# Designing a minibinder against the MazG catalytic core protein

The target is NTP pyrophosphohydrolase MazG putative catalytic core domain-containing protein.

Target sequence: MEFKDLLKFIEVEDKRLTDFYNTYKEPEKKILGRTVKLSEELGELSNEILSHLSLQRKGKLENQKKDKLSEEFADMIITTLLVAKSMNIDIEKALEKKIKTIDGRY

Starting binder sequence: SRDLIDQLRVNAALWEPVAAALWLLLMLSPGGPNSEAQIRVLRAELRRAERRLERAREAIREIESPRARRQFEREAREIARLLEEARRRLDRQ

Predicted structure:
Amino acid sequence: MEFKDLLKFIEVEDKRLTDFYNTYKEPEKKILGRTVKLSEELGELSNEILSHLSLQRKGKLENQKKDKLSEEFADMIITTLLVAKSMNIDIEKALEKKIKTIDGRY
Amino acid sequence: SRDLIDQLRVNAALWEPVAAALWLLLMLSPGGPNSEAQIRVLRAELRRAERRLERAREAIREIESPRARRQFEREAREIARLLEEARRRLDRQ
């Protein structure tokens, strides 16, 4: 999967969610709702990471638990991109600029 | 320390249901859902948040520090109030 394919999915998902949730038809409420959802996804990801480390230490880590962690990382990325889409951020350009800045520190 | 790690896990576990409660209250503000499909999704989200809060409460009981345990219990009660308000708004739909 290329990054541009992911951004095309975000465009489709943005439209589907906006069509489904009446609240999201108001642009400010969409931004607020997605911001709160981002907080929720961070909580889920944090909980899964900490659970993963606890189970790994005890030798009880199962494959289904590893699959759940991967899902939470994906949810976090997708939700972040939906927030950026709501605010009309050119995320590809923002990432390119930020990467150049970080590399230039060295 | 084991108790510090357990406290971090509880803190993370409480973050999810508080965010879910706030999201639900936003979605249930005036001009909110007007279809059975929308209401069904929101009710499923509420049940999920309630289950996550209960799991967090179970984990809070295992916290060794009485001070930390009481703090987390207060936070859980605040989240429960938000979820109950969301439930009341859903029931009026």
């Amino acid at each position: 999967m290329e990054f541009k394919d992911l951004l095309k999915f975000i465009e489709v998902e943005d439209k589907r969610l906006t069509d489904f949730y009446n609240t999201y038809k108001e642009p400010e409420k969409k931004i607020l709702g997605r911001t709160v959802k981002l907080s929720e996804e961070l909580g889920e990801l944090s909980n899964e990471i900490l659970s993963h480390l606890s189970l790994q230490r005890k030798g009880k880590l199962e494959n289904q638990k590893k699959d759940k962690l991967s899902e939470e990382f994906a949810d976090m990325i997708i939700t972040t991109l939906l927030v950026a889409k709501s605010m009309n951020i050119d995320i590809e350009k923002a990432l390119e600029k930020k990467i150049k800045t970080i590399d230039g520190r060295y | 320390s084991r108790d510090l790690i357990d406290q971090l896990r509880v803190n993370a576990a409480l973050w999810e249901p508080v965010a879910a409660a706030l999201w639900l209250l936003l979605m249930l503000s005036p001009g909110g859902p007007n279809s059975e499909a929308q209401i069904r999704v929101l009710r499923a989200e509420l049940r999920r948040a309630e289950r996550r809060l209960e799991r967090a409460r179970e984990a809070i009981r295992e916290i060794e520090s009485p001070r930390a345990r009481r703090q987390f219990e207060r936070e859980a009660r605040e989240i429960a109030r938000l979820l109950e308000e969301a439930r009341r708004r859903l029931d009026r739909q």

All structures and binding effects described here are predicted by computation, and none is measured.

## R9→A + M27→N

Q: How does the starting binder respond to R9→A + M27→N, both in helix 1?

A: The pair is computed to be unfavorable. Binder R9 originally rests against target L50, while M27 lies among target Y21, T23 and Y24 and makes a backbone hydrogen bond to T23. The mutant cannot be placed reliably on the target, so lost packing is only an inference. Neither mutation is kept.

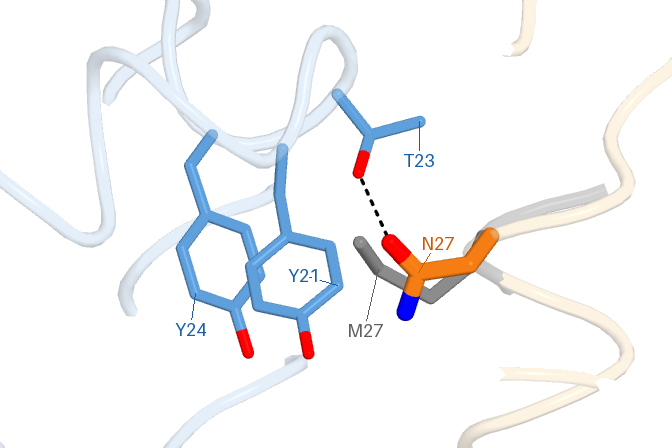
Binder M27→N beside target Y21, T23 and Y24, with the old side chain gray, the new one orange and target residues blue. The close-ups each come from a single predicted structure, whose polar contacts are dashed; the text goes by what most predictions agree on, which may be fewer bonds.

## A12→F + M27→A + E45→K + R48→S

Q: What follows from A12→F + M27→A + E45→K + R48→S, spanning helices 1 and 2?

A: This mutant is computed to be unfavorable and is dropped. In the parent sequence, A12 meets target S46 and N47, M27 meets the target's tyrosines, and salt bridges join E45 to target K37 and R48 to target E40 and E44. The new binding geometry is uncertain, but crowding, lost packing or broken charge pairs could each contribute.

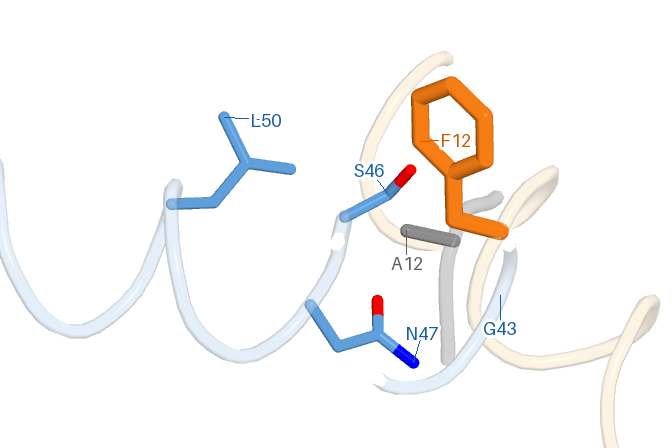
Binder A12→F with target G43, S46, N47 and L50.

## W15→G + W23→H

Q: What happens when W15→G + W23→H replaces the tryptophans of helix 1?

A: The change is computed to be unfavorable, so the parent sequence stays. Binder W15 touches target S39, and W23 nestles against target Y21, G33 and K37 while hydrogen bonding to Y24. No dependable pose emerges for the mutant. Smaller side chains probably cover less surface, and glycine may loosen the helix.

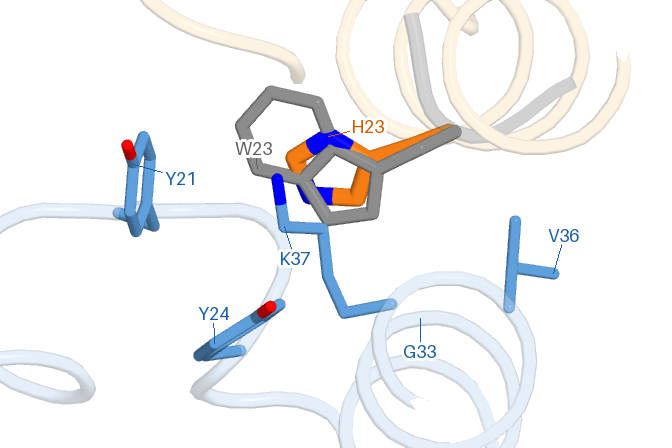
Binder W23→H among target Y21, Y24, G33, V36 and K37.

## S29→K

Q: How does S29→K, in the binder loop after helix 1, fare?

A: It is computed to be unfavorable and is discarded. The serine only grazes target K29, so a lysine here might bring positive charges together. The mutant's placement is too uncertain to confirm that.

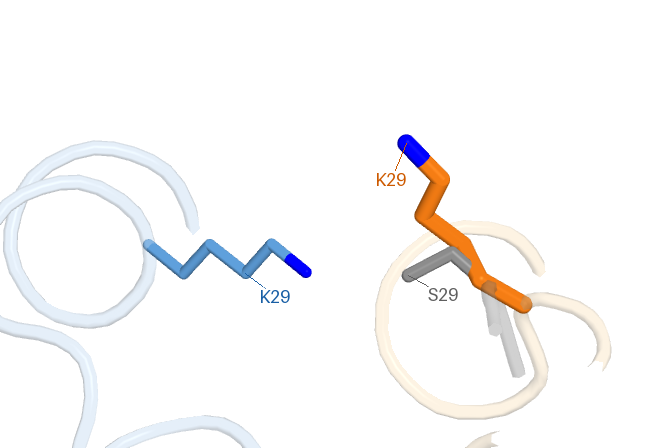
Binder S29→K next to target K29.

## E16→Q

Q: What is the effect of E16→Q in helix 1?

A: This mutation is computed to be favorable and enters the parent sequence. Binder E16 sits near the like charges of target E40 and E44, whereas Q16 lies against both and hydrogen bonds to E40. A neutral amide of similar size probably relieves repulsion. Elsewhere, binder N34 and Q38 gain contact with target N22.

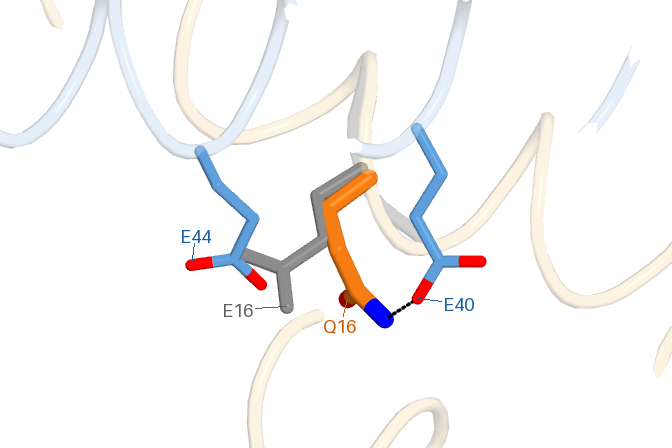
Binder E16→Q with target E40 and E44.

## W15→L + Q38→A

Q: What does W15→L + Q38→A, in helices 1 and 2, do?

A: Together the mutations are computed to be favorable, and both carry forward. In the current parent sequence W15 contacts target G43, while L15 reaches target S39, L42 and G43, suggesting a closer fit along the target helix. Binder A38 gives up the glutamine's hydrogen bond to the target N22 backbone, but keeps target F20 and adds Y21. Neither mutation can be credited alone.

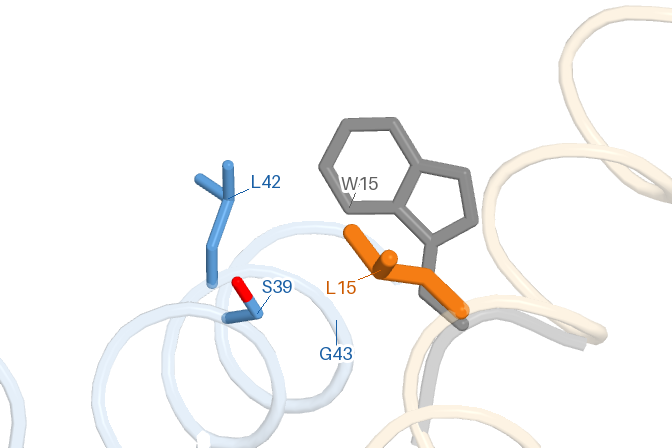
Binder W15→L with target S39, L42 and G43.

## A19→G

Q: Does A19→G in helix 1 alter predicted binding?

A: The mutation is computed to be about neutral and is not adopted. Binder A19 rests on target S39 and E40, while glycine only skims these and V36. Binder L15 gains a backbone hydrogen bond to target S39, and L22 and L26 gain packing on target V36 and K29, which may offset the missing methyl group.

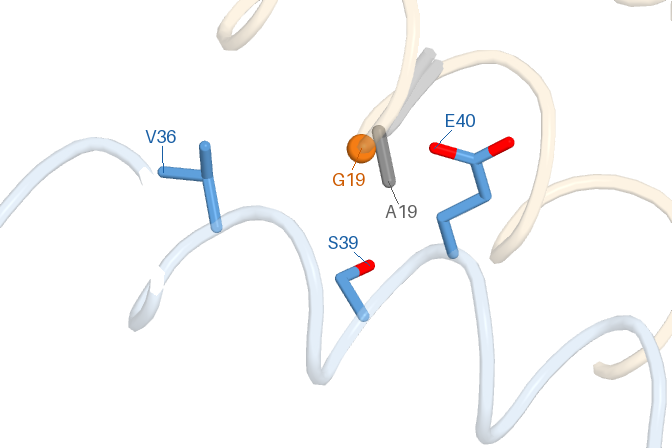
Binder A19→G near target V36, S39 and E40.

## R9→W + A19→G + N34→D + A59→G

Q: How does R9→W + A19→G + N34→D + A59→G compare with the parent sequence?

A: The combination is computed to be favorable and becomes the parent sequence. Where binder R9 touches target L50, W9 spreads over target S46, I49 and L50, a largely nonpolar patch suited to an aromatic ring. In the loop, D34 sits more firmly against target N22 than N34 does. Binder G19 again makes only light contact, and position 59 in helix 2 has no lasting target contact either way. The tryptophan is a plausible contributor, but its effect is not isolated.

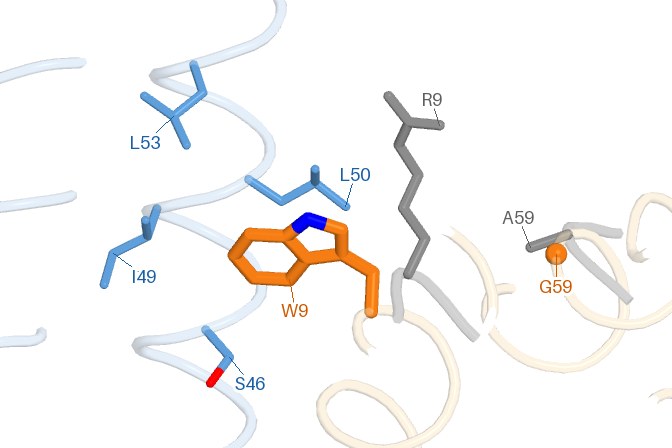
Binder R9→W and A59→G, with target S46, I49, L50 and L53.

## L42→M

Q: What comes of L42→M in the binder's helix 2?

A: Binding is computed to be essentially unchanged, and leucine stays. Methionine settles against target Y21, which leucine only brushes. Meanwhile, hydrogen bonding to target N22 shifts from binder G31 and G32 to P33 and D34, and binder S29 loses its bond to target K29. Gains and losses may cancel.

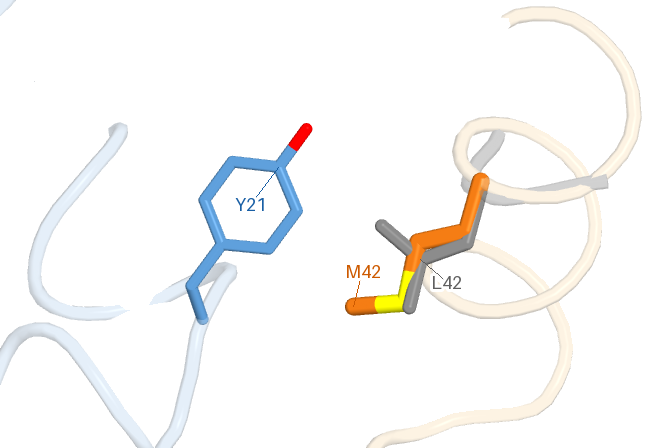
Binder L42→M beside target Y21.

## R61→E + P66→E

Q: What results from R61→E + P66→E, in helices 2 and 3?

A: The pair is computed to be unfavorable and is left behind. Neither position holds a target contact before or after, so local contacts do not explain the result. Binder W9 loses target S46 and I49, hinting at an indirect shift in the pose.

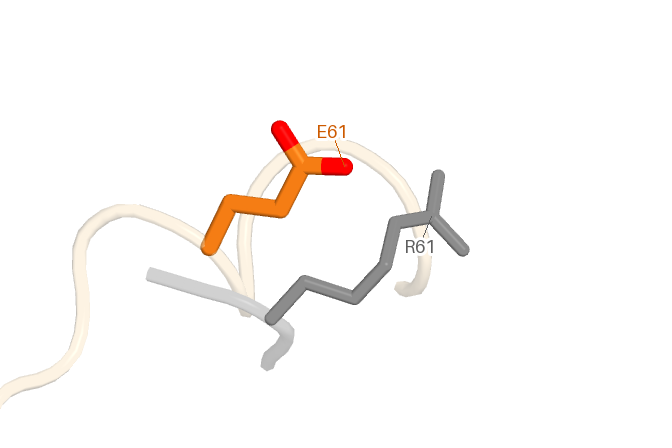
Binder R61→E, with the old binder laid onto the new pose and no target residue close enough to draw.

## A13→F + L26→F + G32→N + A38→L

Q: How does the binder take the larger side chains of A13→F + L26→F + G32→N + A38→L?

A: The mutant is computed to be strongly unfavorable, and the parent sequence stands. In helix 1, F13 covers target N47 and L50 where alanine only grazes N47, and F26 adds target T23 and G33 to leucine's K29 and L32. However, loop residue N32 loses glycine's backbone hydrogen bond to target N22, and L38 trades target F20 for Y21. Binder L22 and W23 also lose target V36. The added bulk may displace existing contacts, though no single mutation can be blamed.

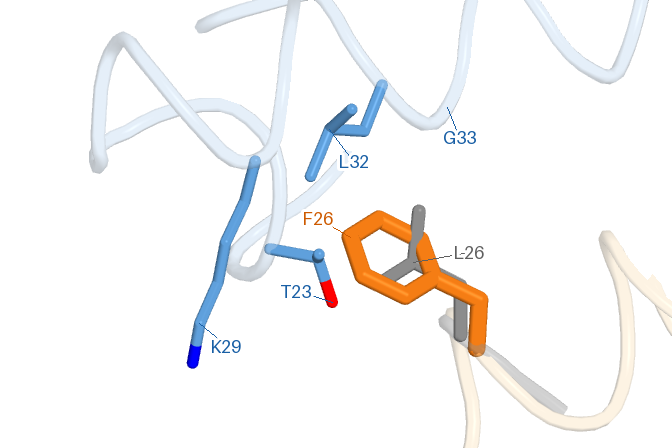
Binder L26→F with target T23, K29, L32 and G33.

## W9→R + R61→E

Q: What is predicted for W9→R + R61→E?

A: This pairing is computed to be unfavorable and is not kept. Tryptophan's packing on target S46, I49 and L50 gives way to an arginine near the like charge of target R57. That fits a preference for a nonpolar group here. Yet R61→E, though it makes no steady contact, also appears in another unfavorable mutant and may share responsibility.

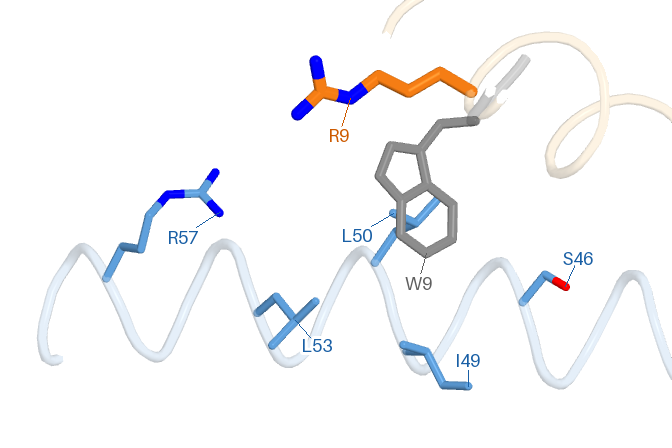
Binder W9→R with target S46, I49, L50, L53 and R57.

## E45→D

Q: What does shortening an acid in helix 2 with E45→D do?

A: The effect is computed to be roughly neutral, so E45 remains. Either acid forms a salt bridge with target K37 while lying near target E40, which suggests that charge matters more than length. Binder Q16 loses its hydrogen bond to target E40, and binder L42 gains packing on target Y21.

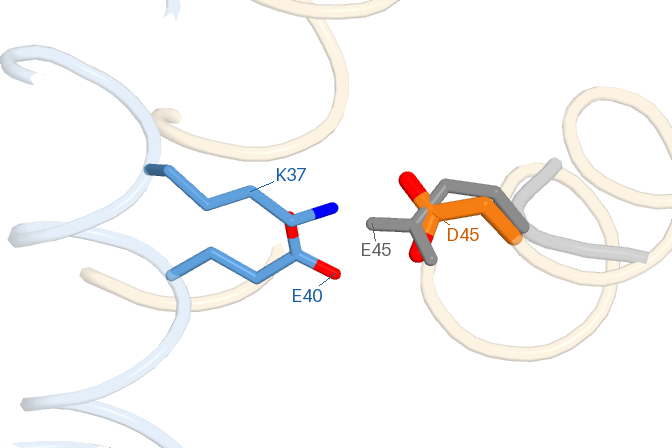
Binder E45→D with target K37 and E40.

## Q16→E

Q: How does Q16→E fare in the current parent sequence?

A: The reversal is computed to be unfavorable, and Q16 is retained. Glutamine hydrogen bonds to target E40 and E44, while glutamate loses those bonds and puts negative charge beside them. The salt bridge from binder R52 to target E44 also disappears. Both directions of this swap point to repulsion from the acidic patch.

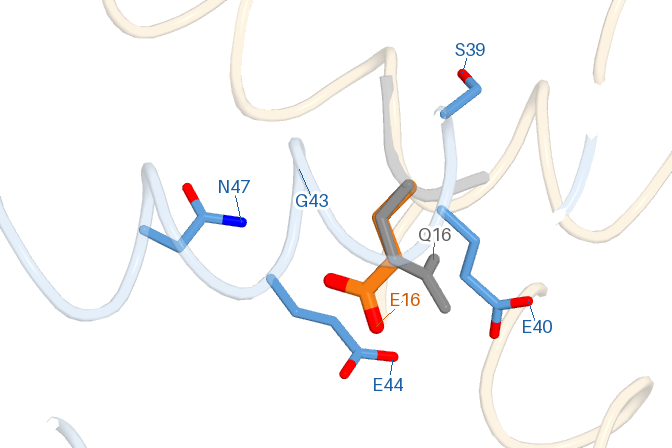
Binder Q16→E with target S39, E40, G43, E44 and N47.

## A38→L + L42→I + E45→T + R52→N

Q: What happens with A38→L + L42→I + E45→T + R52→N, all in helix 2?

A: The set is computed to be highly unfavorable and is dropped. Binder E45 and R52 form salt bridges with target K37 and E44, but T45 and N52 make only glancing contact with target E40 and E44. Binder L38 adds target Y21 to F20, while I42 loses leucine's faint touch on Y21. The lost salt bridges are a likely cause, although A38→L also occurs in another strongly unfavorable mutant.

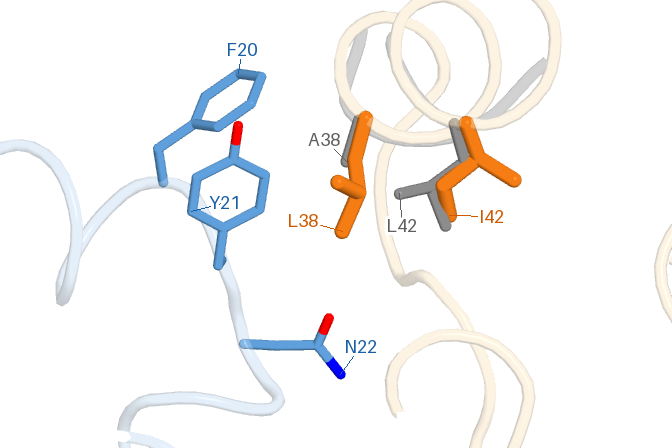
Binder A38→L and L42→I with target F20, Y21 and N22.

## M27→H

Q: What is the effect of M27→H in helix 1?

A: On its own, this mutation is computed to be strongly unfavorable, so methionine stays. Histidine still meets target Y21 and Y24 but loses both the packing and the backbone hydrogen bond with target T23. Binder L26 shifts from target L32 to T23, and Q16 loses its bond to target E44. A flexible, nonpolar chain probably fits this site better than a rigid, polar ring.

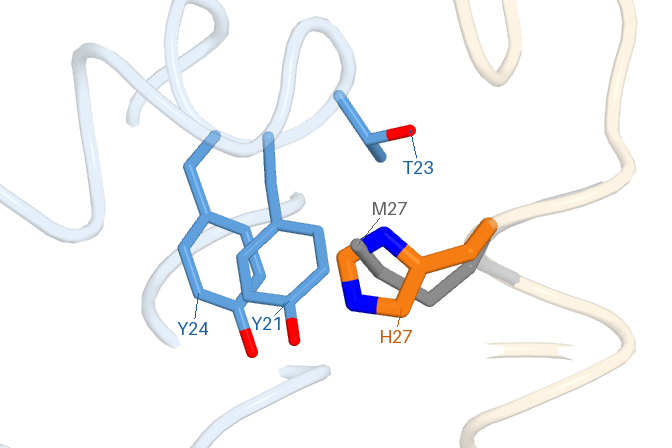
Binder M27→H with target Y21, T23 and Y24.

## What this target wants from a binder

The best design carries R9→W + W15→L + E16→Q + A19→G + N34→D + Q38→A + A59→G. It is computed to be far more favorable than the start, with a confidently predicted interface.

Final binder sequence: SRDLIDQLWVNAALLQPVGAALWLLLMLSPGGPDSEAAIRVLRAELRRAERRLERAREGIREIESPRARRQFEREAREIARLLEEARRRLDRQ

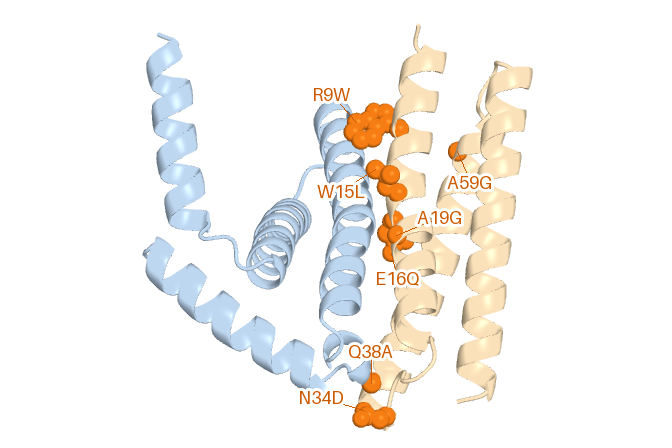
The whole final complex, with the target pale blue, the binder pale orange and side chains that differ from the start as orange spheres.

The predictions favor a largely nonpolar face on binder helix 1: W9 over target I49 and L50, L15 against target L42, L22 and W23 around target V36, L26 on target L32, and M27 among target Y21, T23 and Y24. Of these, only methionine at 27 is supported by a single mutation. Small binder residues A37, A38 and V41 cover target F20, and the loop backbone hydrogen bonds to target N22.

At the target's charged patch, the predictions favor a neutral hydrogen-bond donor at binder position 16, arginines at 48 and 52 facing target E40 and E44, and an acid of either length at 45 facing target K37. They argue against glutamate at binder position 16, histidine at 27 and lysine at 29. With less certainty about the individual mutations, they also argue against removing the salt bridges or enlarging several interface side chains at once.